Scientist: This site on a colicin D immunity protein domain-containing protein from Nitrospira sp. mixes acidic side chains with aromatic and aliphatic patches. How does a nanobody satisfy those carboxylates while covering the greasy surface between them?

The target sequence is MNYRTQLMKRIEALLSGQCSVEEFRENYYYYFLEEVPDDALDDDELYFFGDIQEMLDQTADDLDEEHRKHGWMSNEEYIAWVRKDLEAFLMGKYDPSGKEK

The starting nanobody is QVQLVESGGGLVQAGGSLRLSCAASGRNLSIYGVGWFRQAPGKEREIVGAITRSARSTYYADSVRGRVTISRDYAQNTVYLQMNSLKPEDTAVYYCAASLGSIRYLLGGEEAYKYWGQGTQVTVSS

Here is the predicted structure of the unmutated complex.
Amino acid sequence: MNYRTQLMKRIEALLSGQCSVEEFRENYYYYFLEEVPDDALDDDELYFFGDIQEMLDQTADDLDEEHRKHGWMSNEEYIAWVRKDLEAFLMGKYDPSGKEK
Amino acid sequence: QVQLVESGGGLVQAGGSLRLSCAASGRNLSIYGVGWFRQAPGKEREIVGAITRSARSTYYADSVRGRVTISRDYAQNTVYLQMNSLKPEDTAVYYCAASLGSIRYLLGGEEAYKYWGQGTQVTVSS
């Protein structure tokens, strides 16, 4: 089983519009947490794929000012964020700390 | 495989403070969220709090609300539990545990956590 390929397929389905964020939450979140052995990926892969699932907990369509203050994003913003992070990861420029440049 | 070792437990008077440490080896703890649990004599093990791998989200149980803070030191591969205003009811063995999940999953119970420390005893005298 190539777990990286399976995770990438799920992300690509989200970015292409083949699945909604809600479907992605069911298909990606639990797959990453319960099906993928953590020794099947290297640390950079675990950081990247882990960030994708972590931000889902701070994503919703109906955000108020308090959500925004705490870094929540809309579903549309999440998709854009995922696209940007994937691009960085594929180019070898992904920074797990996210803020150290 | 990550190995976790708790430290910092001991005997303290009510009203005192302790800082517990969860030191990791074998793998970088920053790929994991960490939960702190405790088990008092004759009671079931309960969550005290949790912190996500990025430290963007934390959770604290109502029983410790306002008295504990969880933080991470990425350079030392360690997560801390700062406990203030300790009460005799806080007497327990304290455990740290690691999981790949984010905050919702970290709150799903003990089964969400793959890796566990052996525990450190905290005793709060009246």
């Amino acid at each position: 089983m190539n777990y990286r390929t399976q995770l990438m397929k799920r992300i690509e389905a989200l970015l292409s519009g083949q699945c909604s964020v809600e479907e992605f939450r069911e298909n990606y979140y639990y797959y990453f947490l319960e099906e993928v052995p953590d020794d099947a990926l290297d640390d950079d892969e675990l950081y990247f794929f882990g960030d994708i699932q972590e931000m889902l907990d701070q994503t919703a369509d109906d955000l108020d000012e308090e959500h925004r203050k705490h870094g929540w994003m809309s579903n549309e913003e999440y998709i854009a964020w995922v696209r940007k992070d994937l691009e960085a990861f594929l180019m070898g420029k992904y920074d797990p700390s996210g803020k150290e440049k | 495989q990550v190995q976790l070792v708790e430290s910092g437990g001991g005997l303290v008077q009510a009203g005192g403070s302790l800082r517990l440490s969860c030191a990791a080896s074998g793998r970088n703890l920053s790929i994991y969220g960490v939960g702190w649990f405790r088990q008092a004599p004759g009671k079931e093990r309960e969550i005290v709090g949790a912190i996500t791998r990025s430290a963007r989200s934390t959770y604290y149980a109502d029983s410790v609300r306002g008295r504990v803070t969880i933080s991470r030191d990425y350079a030392q591969n360690t997560v801390y539990l700062q406990m203030n205003s300790l009460k005799p009811e806080d007497t327990a063995v304290y455990y740290c545990a690691a999981s790949l999940g984010s905050i919702r999953y970290l709150l799903g119970g003990e089964e969400a956590y793959k890796y566990w420390g052996q525990g450190t005893q905290v005793t709060v005298s009246s």

Colleague: The structures and binding outcomes are all predictions, with nothing measured. Numbering is sequential along each chain, without an antibody scheme. Every substitution is in the binder, and each step modifies the incumbent, the best design so far.

Scientist: In CDR1, Arg27 forms a salt bridge with target Asp43 and hydrogen bonds to the backbone at Asp38 and Leu41. Does Arg27Thr undermine the incumbent?

Colleague: Yes, predicted binding weakens. Threonine makes no lasting contact, probably lacking the reach and charge for this acidic patch.

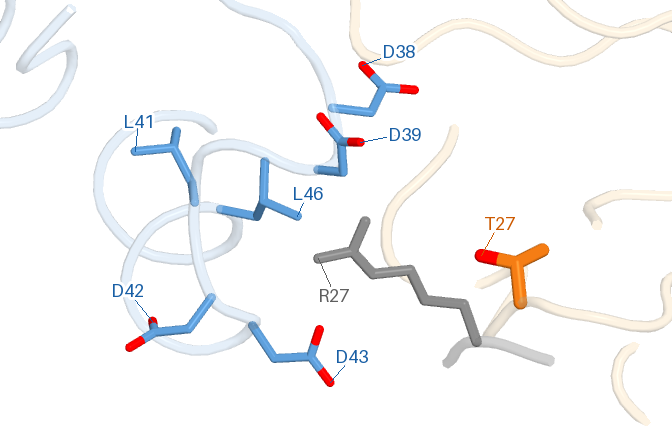
Arg27Thr near target Asp38, Leu41 and Asp43, with the old side chain gray, the new one orange and target residues blue. Here and below, any dashes link polar atoms that lie close in one sampled model; the description keeps to bonds found in a majority of the models.

Scientist: In CDR2, Arg53 lies against target Tyr47 and Gly50 and bonds to the Leu46 and Tyr47 backbone, while Ser54 hydrogen bonds to target Glu54. How does binding compare following Arg53Lys and Ser54Asn?

Colleague: It is predicted to be worse. Lysine trades the backbone bonds for salt bridges to target Asp51 and Glu54, and asparagine still bonds to Glu54. This step cannot separate their effects.

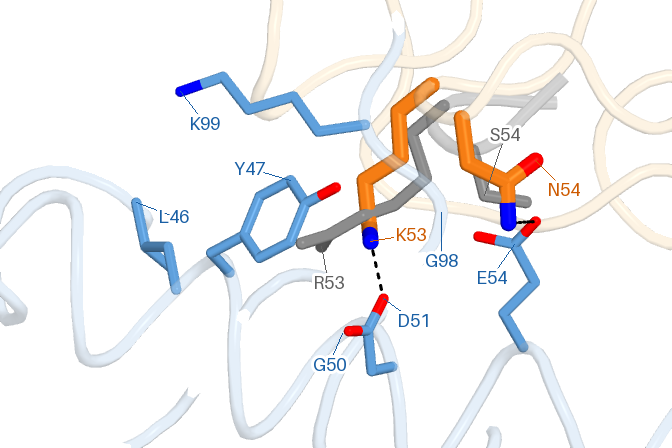
Arg53Lys and Ser54Asn beside target Tyr47, Asp51 and Glu54.

Scientist: Were the binder to carry Arg53Ser alone, how would it fare?

Colleague: Likely on par, so the incumbent stays. Serine has no stable contact, suggesting that the arginine's interactions are dispensable here.

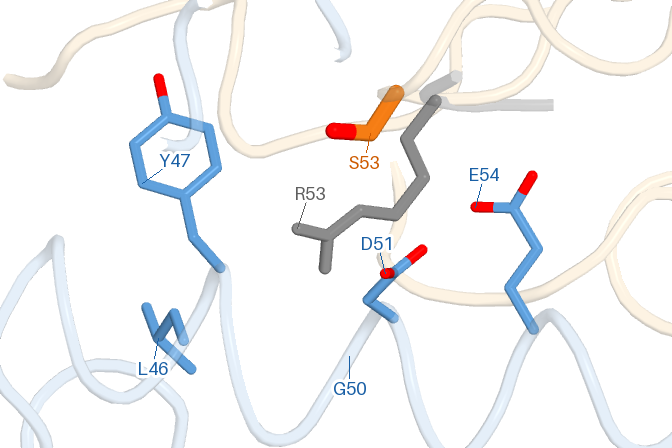
Arg53Ser near target Leu46, Tyr47 and Gly50.

Scientist: Ser30 in CDR1 hydrogen bonds to target Tyr47. Does Ser30Arg undermine binding?

Colleague: No, it improves predicted binding and joins the incumbent. Arginine rests against Tyr47 and reaches target Asp51, so its long, charged side chain plausibly serves both ring and carboxylate.

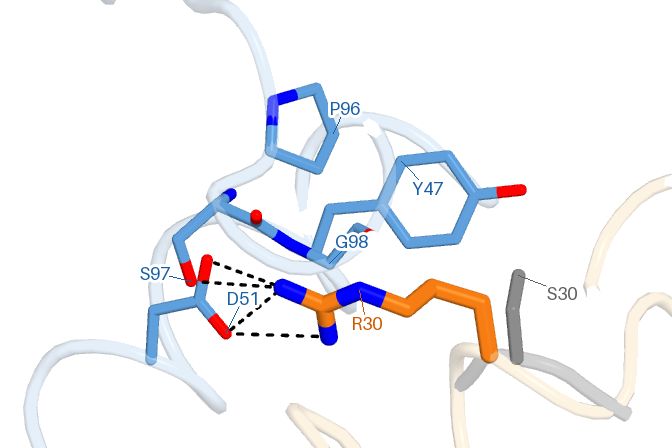
Ser30Arg with target Tyr47 and Asp51.

Scientist: Ile31 covers target Leu46 and Tyr47, while Arg53 now also touches Asp51 and Glu54. What follows Ile31Val with Arg53Asn?

Colleague: Weaker modelled binding. Valine contacts target Asp43 and Leu46, asparagine only Tyr47. Both binder Arg30 and position 53 lose their salt bridges to Asp51, which may contribute.

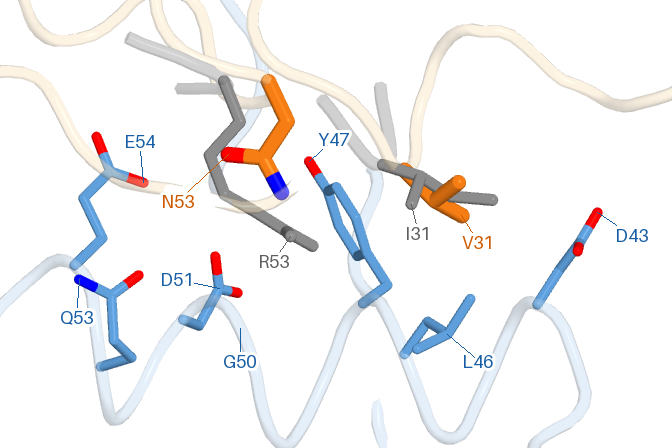
Ile31Val and Arg53Asn near target Asp43, Leu46, Tyr47 and Asp51.

Scientist: Asn28 in CDR1 hydrogen bonds to target Tyr47, and Ser102 in CDR3 touches Glu54 and bonds to Asp57. How would Asn28Thr with Ser102Gly fare?

Colleague: Likely better, and both are carried forward. Threonine meets target Asp43, and glycine's backbone bonds to target Gln53. Removing a side chain may let the loop settle, but either substitution could be responsible.

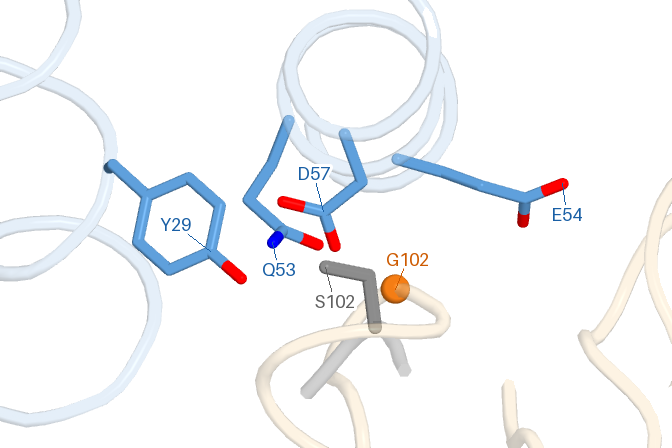
Ser102Gly beside target Gln53, Glu54 and Asp57.

Scientist: Ser54 still bonds to target Glu54. Does Ser54Asn alone undermine the incumbent?

Colleague: In the predictions, yes. Asparagine turns to target Glu100 and Lys101, while binder Thr52 loses its bond to Glu54 and Arg56 its salt bridges. Both designs with asparagine here fall behind, so serine probably fits this polar cluster better.

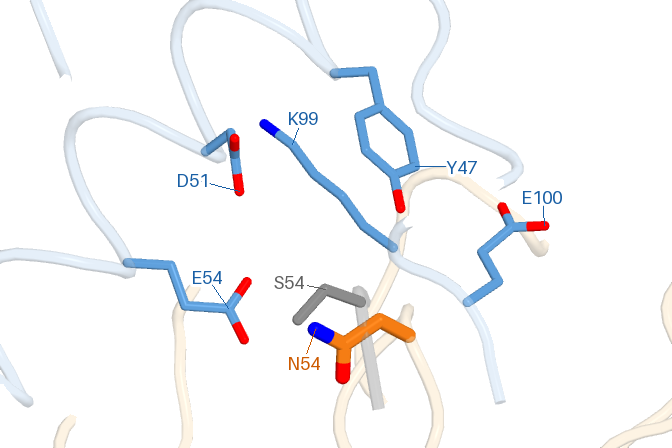
Ser54Asn near target Glu54 and Glu100.

Scientist: Arg30 now touches target Tyr47 and pairs with Glu100, while Arg56 in CDR2 pairs with Asp51 and Glu54. How does binding compare after Arg30Phe and Arg56His?

Colleague: It is predicted to be far worse. Phenylalanine keeps the Tyr47 contact, and histidine touches only target Lys101. Removing two positive charges from an acidic face is the likely cost.

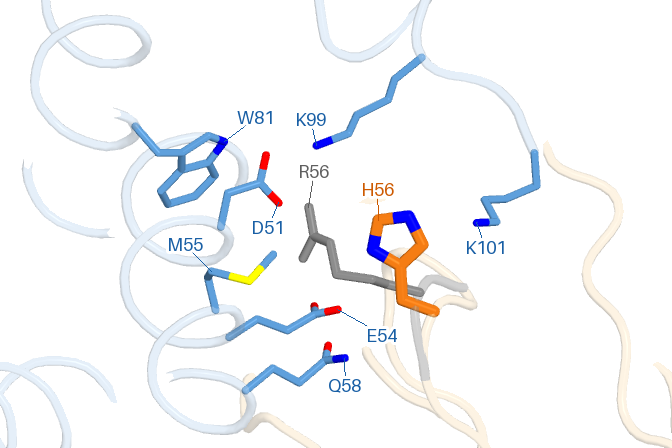
Arg56His near target Asp51, Glu54 and Lys101.

Scientist: Leu100 in CDR3 rests against target Phe32. How would Leu100Val fare?

Colleague: Likely worse. Valine touches both Phe32 and Leu46 on the target, so its contacts don't explain the decline. Branching next to the backbone may suit this loop poorly.

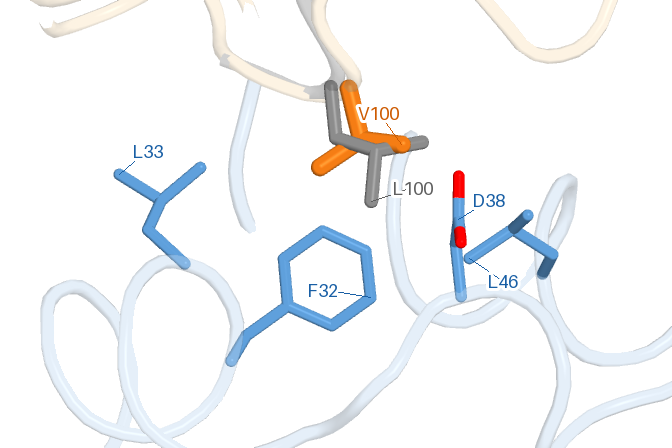
Leu100Val beside target Phe32 and Leu46.

Scientist: Ile31 contacts target Asp43, Leu46 and Tyr47, and Lys114 in CDR3 pairs with Asp38. Do Ile31Gly and Lys114His undermine binding?

Colleague: No, predicted binding keeps pace, without displacing the incumbent. Glycine only grazes target Leu46 and Tyr47, and histidine Leu33. Binder Arg27, Thr28 and Arg30 gain contacts, perhaps compensating.

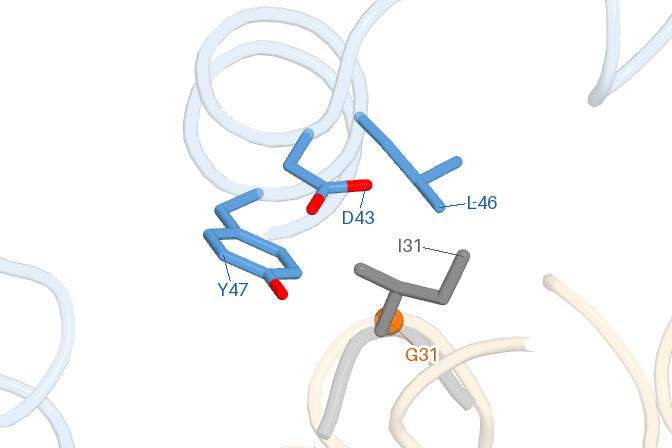
Ile31Gly near target Asp43, Leu46 and Tyr47.

Scientist: Ile103 in CDR3 meets target Asp57 through both side chain and backbone. What follows Ile103Val with Lys114Leu, replacing that partner of Asp38?

Colleague: Comparable computed binding, so neither is kept. Valine retains the backbone bond, and leucine merely brushes Asp38. The lysine's salt bridge again looks expendable.

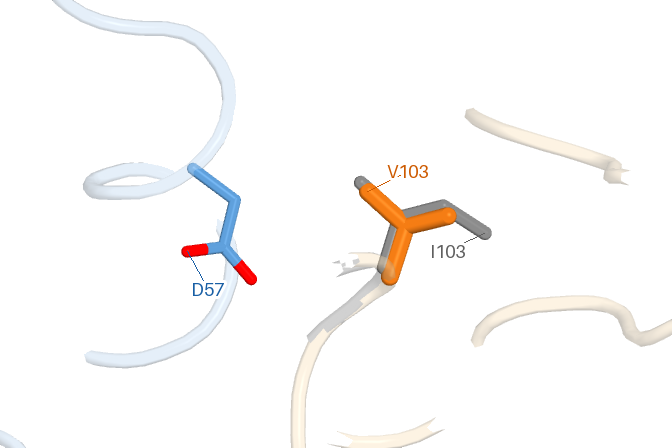
Ile103Val beside target Asp57.

Scientist: Arg30 engages target Tyr47 and Glu100, and Arg53 engages Tyr47, Gly50 and Glu54. How would Arg30Phe with Arg53Tyr fare?

Colleague: Likely far worse. Phenylalanine touches only target Pro96. Tyrosine covers much the same surface as before and bonds to the Asp51 backbone, but both salt bridges disappear. Arg30Phe appears in both large declines so far, which casts suspicion on it without isolating it.

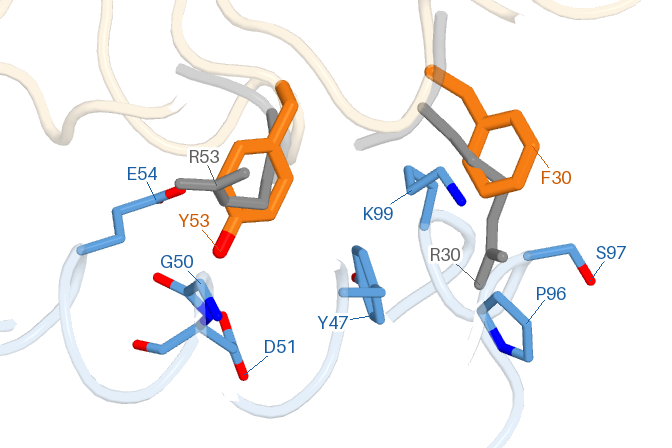
Arg30Phe and Arg53Tyr near target Tyr47, Glu54 and Pro96.

Scientist: Tyr105 in CDR3 lies against target Tyr29, Tyr30 and Leu33 and hydrogen bonds to Glu34. Does Tyr105Trp undermine binding when combined with Ile31Ala, at the Asp43, Leu46 and Tyr47 patch?

Colleague: No, the pair builds on predicted binding and enters the incumbent. Tryptophan covers all four residues, giving up the Glu34 hydrogen bond but keeping a backbone bond to Tyr29. Alanine still touches Leu46 and Tyr47, and binder Arg30 regains target Asp51. A broader ring and a less crowded CDR1 could each help.

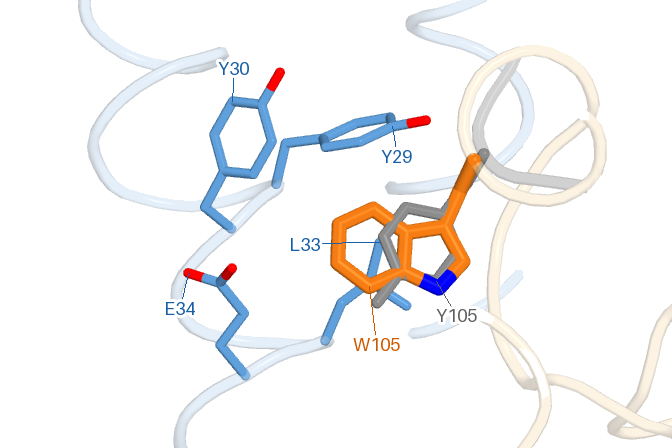
Tyr105Trp against target Tyr29, Tyr30, Leu33 and Glu34.

Scientist: Thr52 in CDR2 touches and hydrogen bonds to target Glu54, as Tyr115 in CDR3 does to Asp38. How does binding compare following Thr52Ala and Tyr115Arg?

Colleague: The prediction is far worse. Alanine scarcely reaches Glu54, although arginine forms a salt bridge with Asp38. Added charge apparently cannot make up for losing these hydroxyl-bearing side chains, though their separate contributions are unknown.

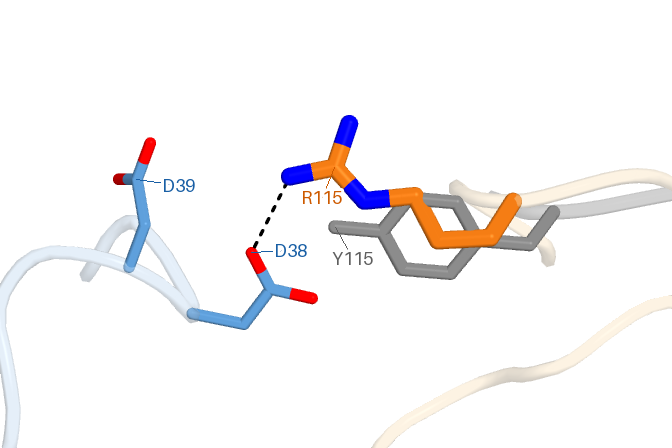
Tyr115Arg near target Asp38 and Asp39.

Scientist: Leu100 now contacts target Phe32, Asp38 and Leu46. How would Leu100Lys fare?

Colleague: Likely on par, so leucine stays. Lysine lies along target Phe32 and Leu33, bonds to the Phe32 and Val36 backbone, and pairs with Asp38. Binder Lys114 loses that same partner, so the gain may be only an exchange.

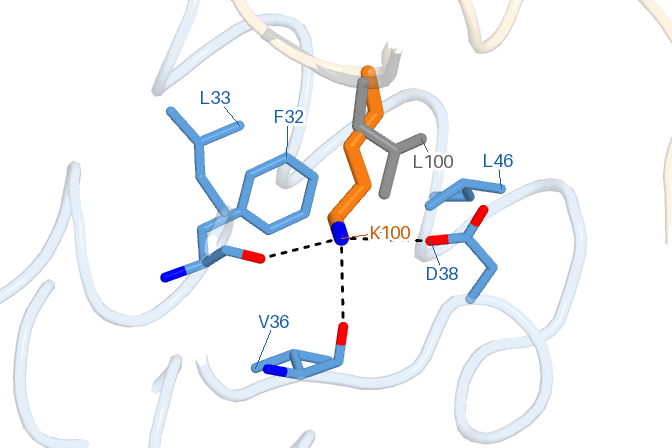
Leu100Lys among target Phe32, Leu33, Val36 and Asp38.

Scientist: Glu111 in CDR3 has no persistent target contact. Does Glu111Gly undermine anything?

Colleague: No, modelled binding holds level and the incumbent stands. Glycine makes no contact either, so this charge is probably too remote to matter.

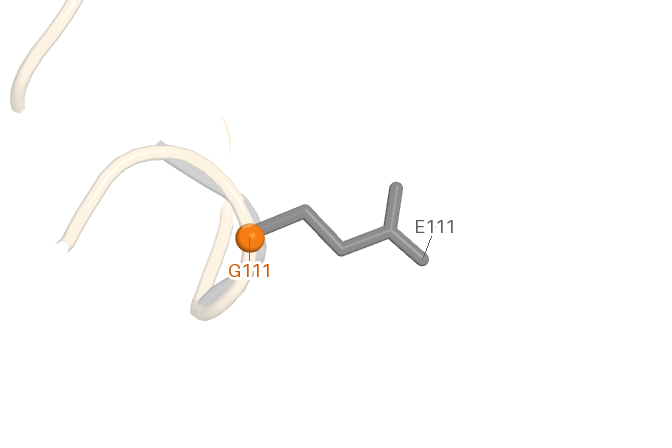
Glu111Gly, with no target residue close enough to draw.

Scientist: With Leu100 against target Phe32, Asp38 and Leu46, and Ile103 against Asp57, what follows Leu100Tyr and Ile103Val?

Colleague: Weaker predicted binding. Both keep the same partners, leaving the cause unclear. Valine was tolerated in another pair, which tentatively points to tyrosine's bulk.

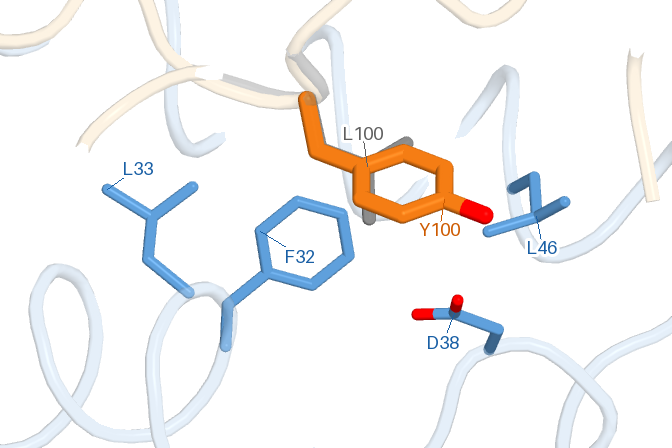
Leu100Tyr beside target Phe32, Asp38 and Leu46.

Scientist: Which design comes out best overall?

Colleague: The one carrying Asn28Thr, Ser30Arg, Ile31Ala, Ser102Gly and Tyr105Trp. It is predicted to bind far better than the start, with a confidently modelled interface.

Its sequence is QVQLVESGGGLVQAGGSLRLSCAASGRTLRAYGVGWFRQAPGKEREIVGAITRSARSTYYADSVRGRVTISRDYAQNTVYLQMNSLKPEDTAVYYCAASLGGIRWLLGGEEAYKYWGQGTQVTVSS

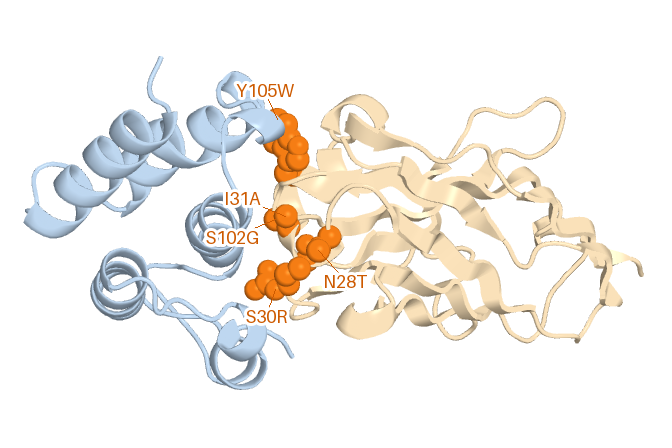
The final complex, with the target pale blue, the binder pale orange and side chains that differ from the start as orange spheres.

Scientist: So what does this target want from a binder?

Colleague: The predictions favor long positive side chains at particular places: binder Arg27 by target Asp43, and Arg30 across Tyr47 toward Asp51 and Glu100. They favor leucine or lysine at binder position 100, against target Phe32, and a small serine at 54, bonded to Glu54.

Paired substitutions give less certain support for binder Thr28 and a small residue at 31 near target Tyr47, Gly102 by Gln53, and Trp105 over Tyr29, Tyr30 and Leu33. They also argue for keeping binder Thr52, Arg56 and Tyr115, and the CDR3 backbone bonds to target Asp57 persist in the best design.

Binder positions 111 and 114 look tolerant, and 53 accepts serine. The predictions argue against shortening Arg27, asparagine at 54, valine or possibly tyrosine at 100, and trading interface arginines for aromatic rings. Even on this acidic surface, a new salt bridge does not guarantee better predicted binding.